# Mutations in a minibinder designed against SarZ

The target is the bacterial HTH-type transcriptional regulator SarZ.

Target sequence: MSTHYQGNTTEQTALDLYIKLSRASDALSSRINQHLKEVNLTISQFGVLEALYHLGSLHQNQLAEKILKSGGNMTMVIDNLVKRNLVCRERDETDRRFVTVHLTEAGQELIEAIFPRHVQTVVEEVSVLTLDEQIQLAALCRKIGLSQDV

Starting binder sequence: MSKEEIIERILKALKEDNVEEALRLMEELRREFGAEGLKDLKKAHLEARRELMEAYNRSGSSDSDDLFWEAFDFSYIFHVLYYFVLKQAKQQ

Modelled complex:
């Protein structure tokens, strides 16, 4: 109880973790984005296709809120996917404020075709860690991501 | 263990984030029941995912983020393991 210092060590450790986690995330995303360019997709476009593939059709505001997180970009991301016939929009006839985004057959075929390569890329990029390290890191990242209540 | 029991246990393991157990049971399902077993698993998984999304769509705002990502993870992990098991079967 009488020890007056842990704040500077705690602060240094927390800042070091934040910086390294941020750098690791950026480096991983950059390398994955490079592989996505080979199929003419940005990470944001791929994220939208993934969400629709795994969850089914979503409202456009759900995609913006859950997938993109930042304002101003979502209409452009979805517009580009529509131009490529990978998704389509439908306005809700009962509530015209809502726009639903659907994966087209071509969009489903594309995501299924690239999914094995995407998995292989992720496995390769994290392979500098042992399996146990990957499991531990994933658990710690989940703990940080859900920490609003502890 | 029956095909249906294995499938139910796979879906339970995926919901519990028990990836190792889910993979082991998927490999057992493939060995015991072949491609038809895997096809039945995919049907059951799709229905279970649909139920998770229905729960998300019914939820209040305070629970909706957790349910959204639970449904996403349930499908994502399933497809990673399912693809892996299919690839192993073709190599054998």
């Amino acid at each position: 109880m009488s020890t007056h210092y842990q704040g500077n060590t705690t602060e240094q450790t927390a800042l070091d973790l934040y910086i390294k986690l941020s750098r690791a995330s950026d480096a991983l995303s950059s390398r994955i984005n490079q592989h996505l360019k080979e199929v003419n997709l940005t990470i944001s476009q791929f994220g939208v296709l993934e969400a629709l593939y795994h969850l089914g059709s979503l409202h456009q505001n759900q995609l913006a809120e859950k997938i993109l997180k930042s304002g101003g970009n979502m209409t452009m991301v979805i517009d580009n996917l529509v131009k490529r016939n990978l998704v389509c929009r439908e306005r809700d006839e009962t509530d015209r404020r809502f726009v639903t985004v659907h994966l087209t057959e071509a969009g489903q075929e594309l995501i299924e075709a690239i999914f094995p390569r995407h998995v292989q890329t992720v496995v390769e990029e994290v392979s500098v860690l042992t399996l146990d390290e990957q499991i531990q890191l994933a658990a710690l990242c989940r703990k940080i991501g859900l920490s609003q209540d502890v | 263990m029956s095909k249906e029991e294995i499938i139910e246990r796979i879906l339970k393991a995926l919901k519990e984030d028990n990836v190792e157990e889910a993979l082991r049971l998927m490999e057992e399902l493939r060995r015991e029941f072949g491609a038809e077993g895997l096809k039945d698993l995919k049907k059951a998984h799709l229905e279970a995912r649909r139920e998770l999304m229905e729960a998300y769509n019914r939820s209040g705002s305070s629970d909706s983020d957790d349910l959204f990502w639970e449904a996403f993870d349930f499908s994502y992990i399933f497809h990673v393991l399912y693809y892996f098991v299919l690839k192993q079967a073709k190599q054998q």

All structures here are generated by a model, and every effect on binding is a prediction from scoring those structures, not a measurement.

## Helices 3 and 4 around target H54 and L55

Round 1 combines four binder mutations: Y56R in helix 3, and F68Y, A71L and S75R in helix 4. Beforehand, Y56 rests against target K66, F68 lies across target L55, K66 and I67, A71 grazes target L55, and S75 hydrogen-bonds to target H54. The variant ranks far worse than the starting design, and the model cannot place it reliably. Arginine may be unwelcome beside target K66, or the larger side chains may crowd the interface, but no mutation can be singled out.

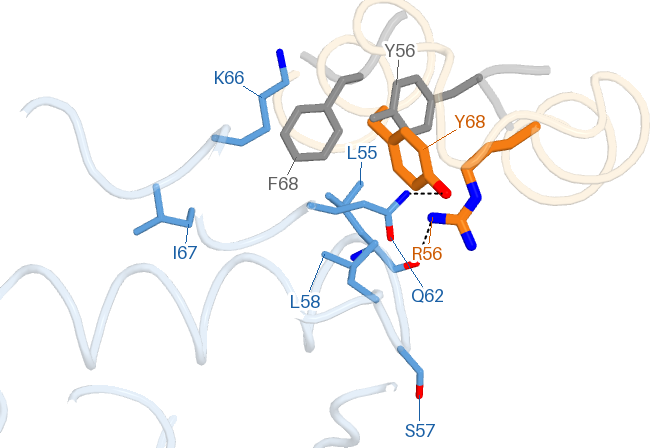
Binder mutations F68Y and Y56R near target L55, Q62, K66 and I67, with old side chains in gray, new ones in orange and target residues in blue. Each close-up shows one of several predicted models, with close polar atoms joined by dashes; the discussion ignores those that don't recur across predictions.

Round 2 makes R49E in helix 3, replacing an arginine that lies against target H54 and L55 and hydrogen-bonds to the backbone of both. The result is a large predicted loss, again without a dependable bound structure. Arginine can donate hydrogen bonds to backbone carbonyls, whereas glutamate cannot and probably faces them with an unfavorable charge.

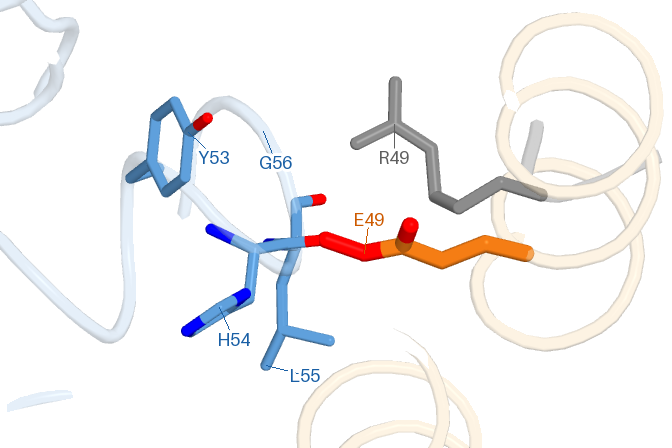
Binder mutation R49E beside target Y53, H54, L55 and G56.

Round 3 puts a small polar residue at the same backbone-contacting position, with R49S. This design is inferior by the score. S49 has no lasting contact with the target. Binder Y83 gains a hydrogen bond to target Y53 but leaves target P116, while binder F68 and F72 lose target I67 and A51, respectively. Serine is likely too short to replace arginine, though it avoids the negative charge of glutamate.

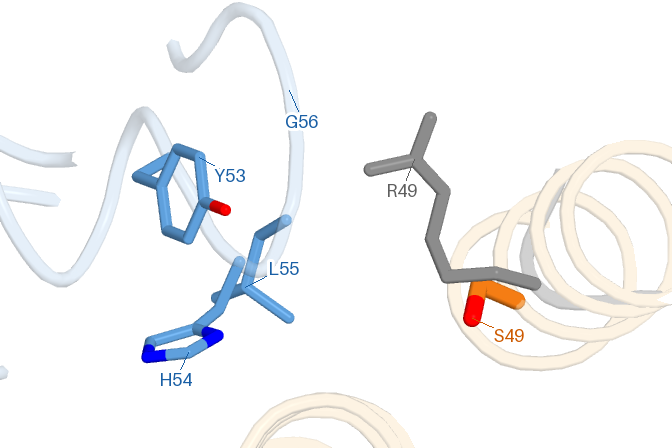
Binder mutation R49S beside target Y53, H54, L55 and G56.

Round 4 tests N57F in helix 3, where the asparagine only brushes target Q62. Computed binding is essentially unchanged. The phenylalanine skims target S57, L58 and Q62, apparently burying too little surface to matter, and the starting design remains the running best.

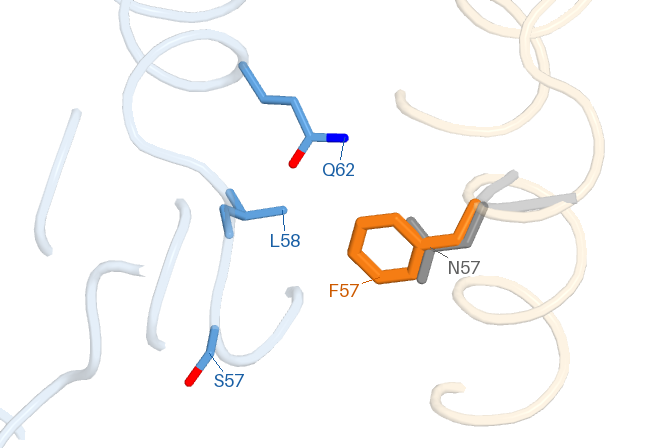
Binder mutation N57F near target S57, L58 and Q62.

In round 5, M53F replaces a helix 3 methionine that rests on target L55. By the model, the variant is less likely to bind. F53 touches both target L55 and L58, but binder F68 loses target I67 and binder Y83 loses target P116. A rigid ring may fit less readily than flexible methionine, adding one contact at the expense of others.

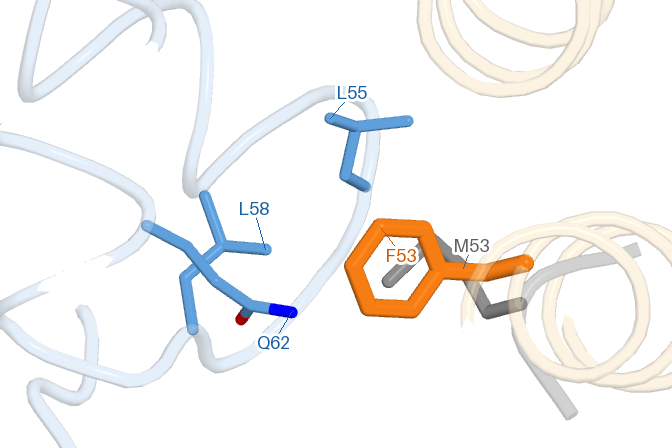
Binder mutation M53F with target L55, L58 and Q62.

## The interface and its margins

Round 6 reverses a charge in helix 3 with R50E, at a position that has no persistent contact with the target. The design ranks better and becomes the running best. Binder E50 also stays clear of the target, but other contacts shift. Binder N57 now hydrogen-bonds to target Q62, binder D66 hydrogen-bonds to target S147, and binder F84 meets target V119, while binder W69 and F72 lose target I67 and A51, respectively. The benefit appears indirect, perhaps arising from altered charge balance or helix positioning.

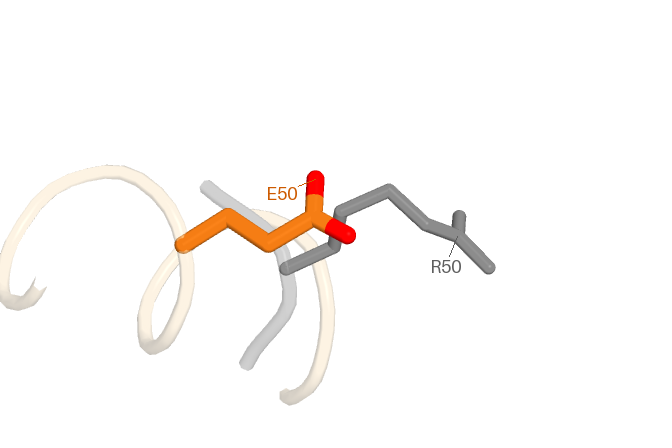
Binder mutation R50E, with no target residue close enough to be drawn.

Round 7 adds N57R, D66N, A71L and H79E to the R50E design. N57 and D66 hold the hydrogen bonds to target Q62 and S147, and D66 also touches target L146. A71 is at the edge of target L55, and H79 sits against target Y53 and H54, hydrogen-bonding to the latter. Computed binding drops sharply, and no trustworthy complex emerges. Disturbing three hydrogen-bonding residues at once is a plausible cause. A71L is shared with round 1, but its own effect is not isolated in either round.

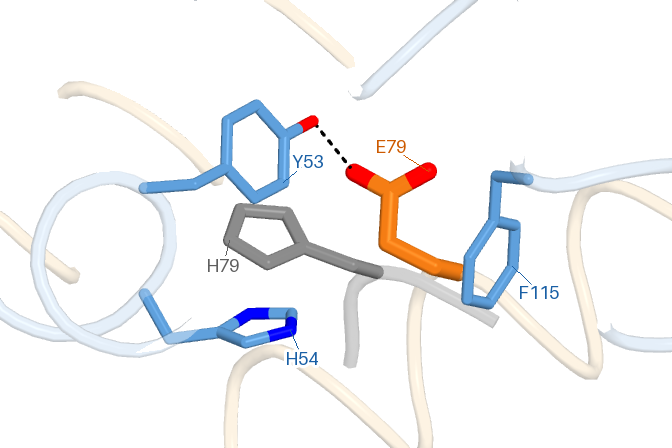
Binder mutation H79E with target Y53, H54 and F115.

Round 8 neutralizes a helix 4 aspartate with D73Q, at a site in marginal contact with target R142. The variant ranks level with the running best and is not adopted. Q73 makes no sustained contact, binder D66 loses its hydrogen bonds to target S147, and binder F68 loses target I67. These contacts, like the charge at binder position 73, seem to count for little here.

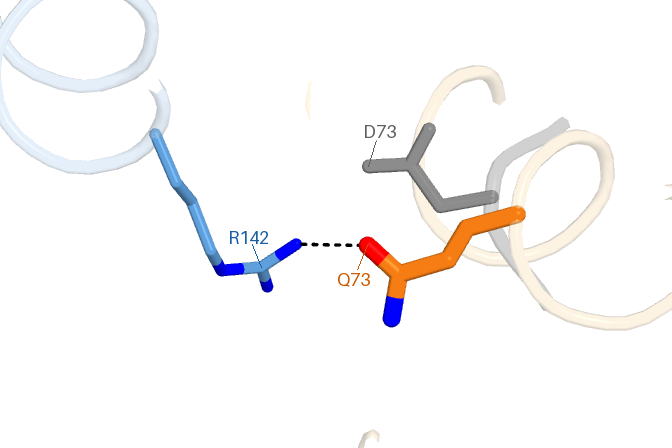
Binder mutation D73Q near target R142.

Round 9 makes F72L in helix 4, where the ring spans target E50, H54 and L55. The outcome is a predicted loss. Leucine keeps target H54 and L55 but no longer reaches target E50, and binder F84 parts from target V119. The site probably needs the breadth of an aromatic ring as well as its hydrophobicity.

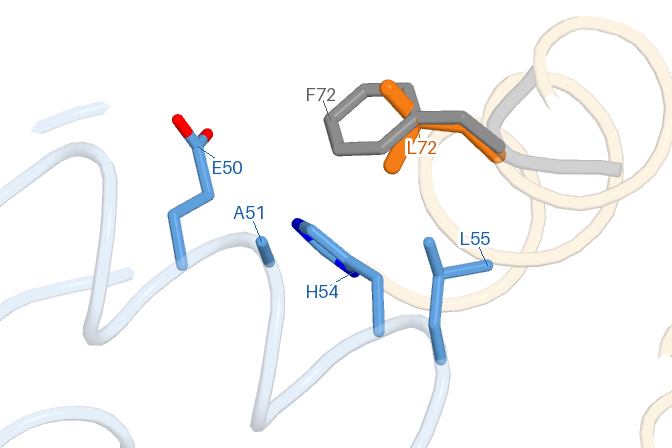
Binder mutation F72L with target E50, A51, H54 and L55.

Round 10 brings together R49Q, S64P, Y76H and V80I. In the running best, R49 bonds to the backbone of target H54 and L55, S64 lightly touches target K66, Y76 leans on target H54, and V80 contacts target F115. The combination ranks worse. Q49 still touches target L55 but forms neither backbone bond, P64 is out of contact, H76 stays on target H54, and I80 meets target V119 instead of F115. Binder D66 and F84 also lose target S147 and V119, respectively. The missing arginine bonds offer an explanation consistent with rounds 2 and 3, although proline could also disturb helix 4.

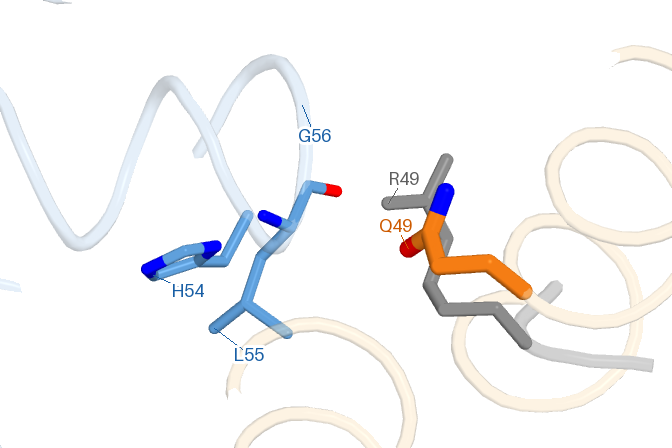
Binder mutation R49Q beside target H54, L55 and G56.

Round 11 uses M53V to shorten the helix 3 side chain resting on target L55. The design is far inferior by the score. Valine still touches target L55, but binder R49 slips from that residue toward target Y53 and H54. The bond from binder N57 to target Q62 disappears, and binder E20 comes near the like-charged target D132. Together with M53F, this suggests that a long, flexible, unbranched side chain is needed to seat the helix.

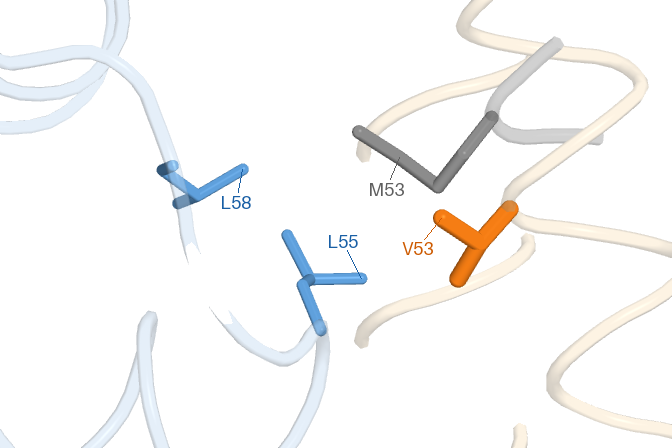
Binder mutation M53V with target L55 and L58.

## Contacts toward the target's C-terminus

Round 12 makes D66R in helix 4. The aspartate touches target L146 and hydrogen-bonds to both the side chain and backbone of target S147. Computed binding goes up, and D66R joins R50E in the running best. R66 forms no stable contact of its own, while binder S64 gains a hydrogen bond to target K66. As round 8 suggests, the bonds to target S147 seem dispensable. The new bond, or the removal of a negative charge near target D149, may account for the gain.

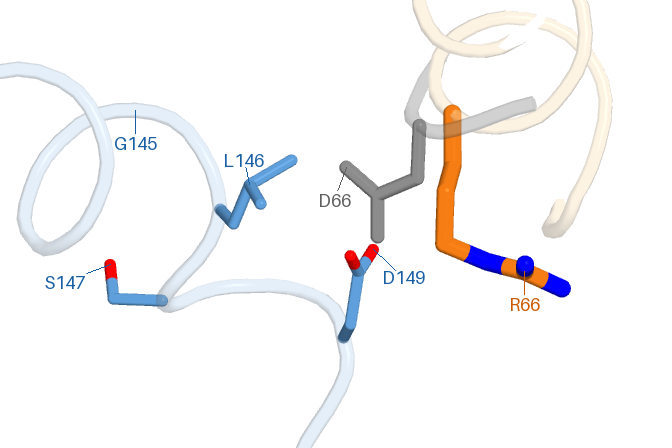
Binder mutation D66R near target G145, L146, S147 and D149.

Round 13 lengthens an acidic loop residue with D17E. The aspartate lies against target R142 and forms a salt bridge with it. There is no clear predicted change, so the mutation is set aside. Glutamate retains the salt bridge, and binder D65 comes close to the like-charged target D149. Either acid appears able to pair with target R142.

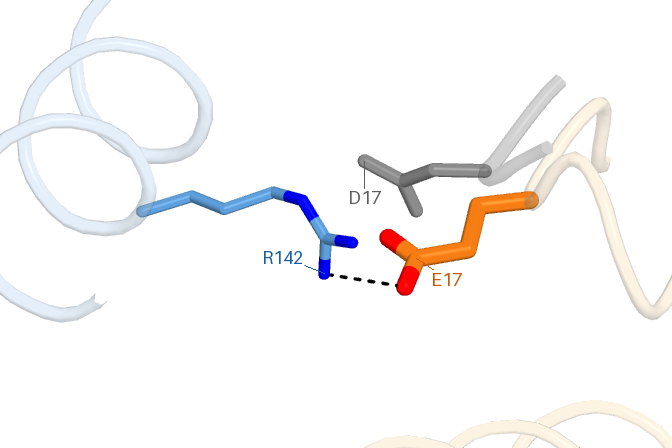
Binder mutation D17E with target R142.

Round 14 alters helix 4 with R66H, W69R, V80I and Y83P. R66 has no regular partner, W69 lies against target K66, V80 is just within reach of target F115, and Y83 covers target F115 and P116. The model rates the variant less likely to bind. R69 forms a salt bridge with target D149, I80 contacts target F115 and V119, and binder Y76 gains target F115, but H66 and P83 make no lasting contact. Binder R49 loses its bond to target L55, and binder Y56 and F68 lose target Q62 and L58, respectively. Removing two aromatic side chains and placing proline in a helix may outweigh the additions, though the effects cannot be separated.

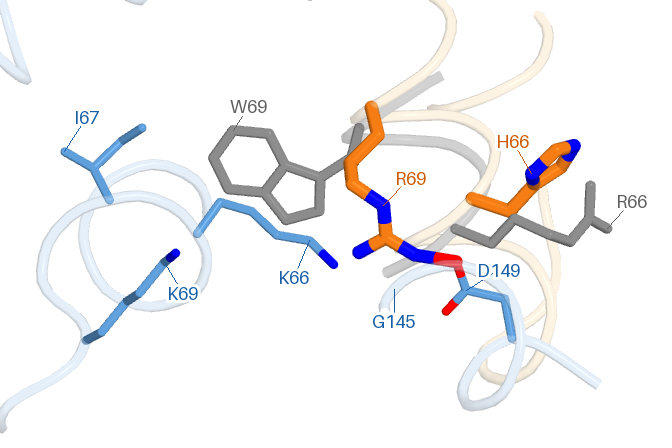
Binder mutations W69R and R66H near target K66, I67, K69, G145 and D149.

Round 15 revisits D17E alongside I77M, F84L and K87R in helix 4. D17 pairs with target R142 and F84 touches target V119, while I77 and K87 have no consistent target contacts. This design is superior by the score, and all four mutations enter the running best. E17 maintains its contact and salt bridge with target R142, whereas M77, L84 and R87 stand apart from the target. The contacts do not explain the gain. Because D17E alone is neutral, the helix mutations probably contribute, individually or in combination.

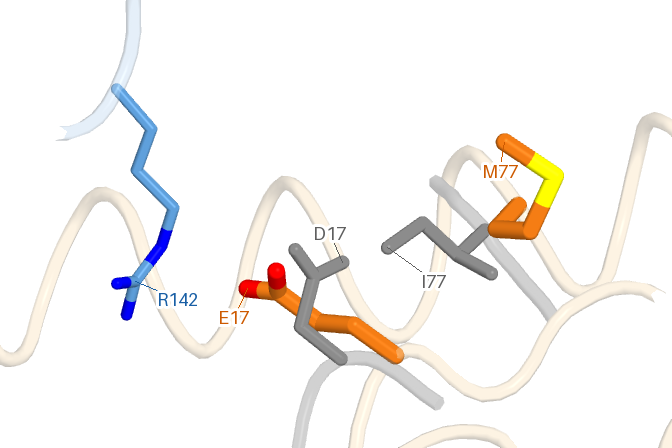
Binder mutations D17E and I77M, with target R142.

## The start of helix 4 and the neighboring helix

Round 16 introduces S61E near the start of helix 4, where serine does not engage the target. The ranking is about the same, and the running best keeps serine. Glutamate finds no partner either, which probably explains why the added charge is tolerated.

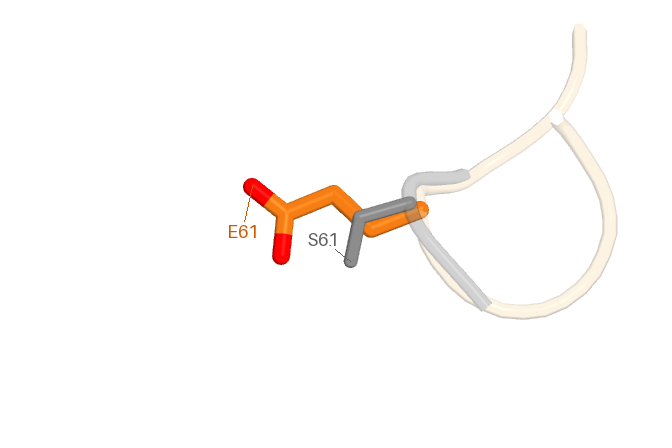
Binder mutation S61E, with no target residue near enough to be shown.

Round 17 makes F68R, replacing the helix 4 ring that lies across target L55, K66 and I67. A large predicted loss follows. R68 touches target I67 and hydrogen-bonds to its backbone, but leaves target L55 and sits against the positively charged target K69. Binder D65 switches its salt bridge from target K66 to K69. Binder S64 touches target K66 without its former hydrogen bond, binder L67 meets target I67, and binder Y56 loses target Q62. Arginine likely suits this hydrophobic patch poorly, particularly with lysines on its rim.

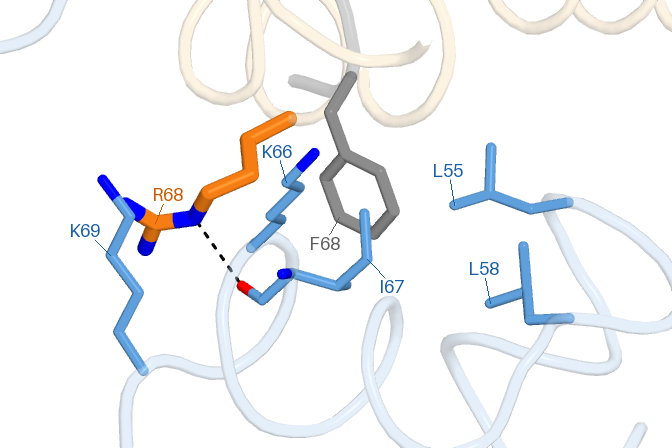
Binder mutation F68R with target L55, L58, K66, I67 and K69.

Round 18 tests A35E in helix 3, at a position without a regular target contact. Computed binding holds steady, and the mutation is not carried forward. E35 likewise stays off the target, consistent with a position that has little influence on the interface.

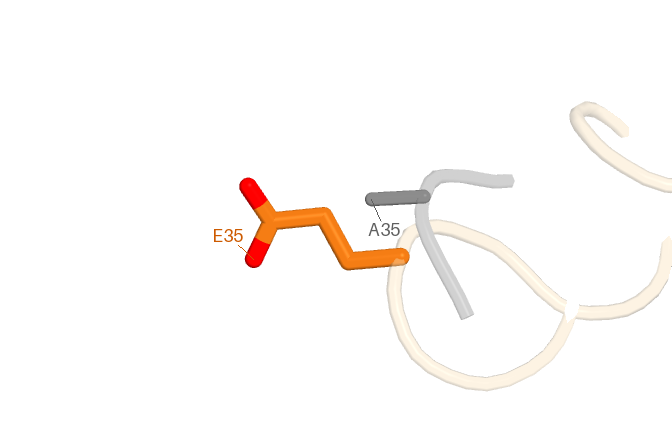
Binder mutation A35E, with no target residue within drawing range.

## The final design and the target's preferences

The best design overall comes from round 15 and carries D17E, R50E, D66R, I77M, F84L and K87R. It ranks far better than the starting design, and its interface is predicted with confidence.

Final binder sequence: MSKEEIIERILKALKEENVEEALRLMEELRREFGAEGLKDLKKAHLEAREELMEAYNRSGSSDSDRLFWEAFDFSYMFHVLYYLVLRQAKQQ

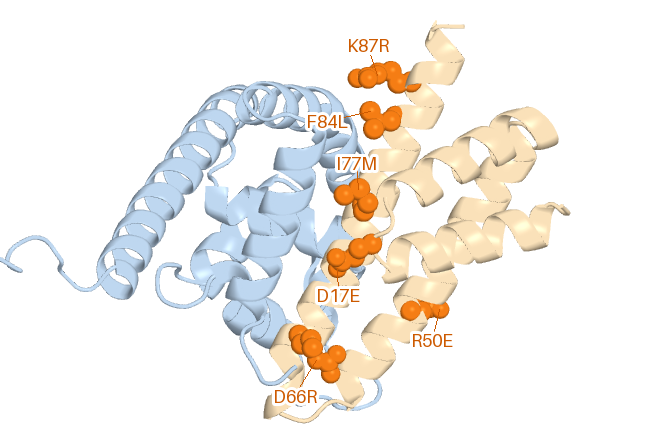
The whole final complex, with the target in pale blue, the binder in pale orange and side chains that differ from the start as orange spheres.

The predictions favor an interface centered on target H54 and L55. Single mutations support four binder residues in particular: R49, a long hydrogen-bond donor that reaches the target backbone; M53, a flexible hydrophobic side chain against target L55; F68, which covers target L55, K66 and I67; and F72, a broad ring across target E50, H54 and L55.

The surrounding contacts are less directly tested. Binder S75, Y76 and H79 gather around target H54, and binder Y83 covers target F115, P116 and V119. Target K66 receives aromatic contacts from binder Y56 and W69, a hydrogen bond from binder S64 and a salt bridge from binder D65. Binder N57 bonds to target Q62, and either acid at binder position 17 pairs with target R142.

The predictions argue against a short or acidic residue at binder position 49, a branched or aromatic one at 53, a positive charge at 68 and a smaller side chain at 72. Prolines in helix 4 also merit caution, although they appear only in combinations. What the model favors is preserving the central contacts while varying the positions around them, since E17 is the only mutated residue in the final design that keeps a persistent hold on SarZ.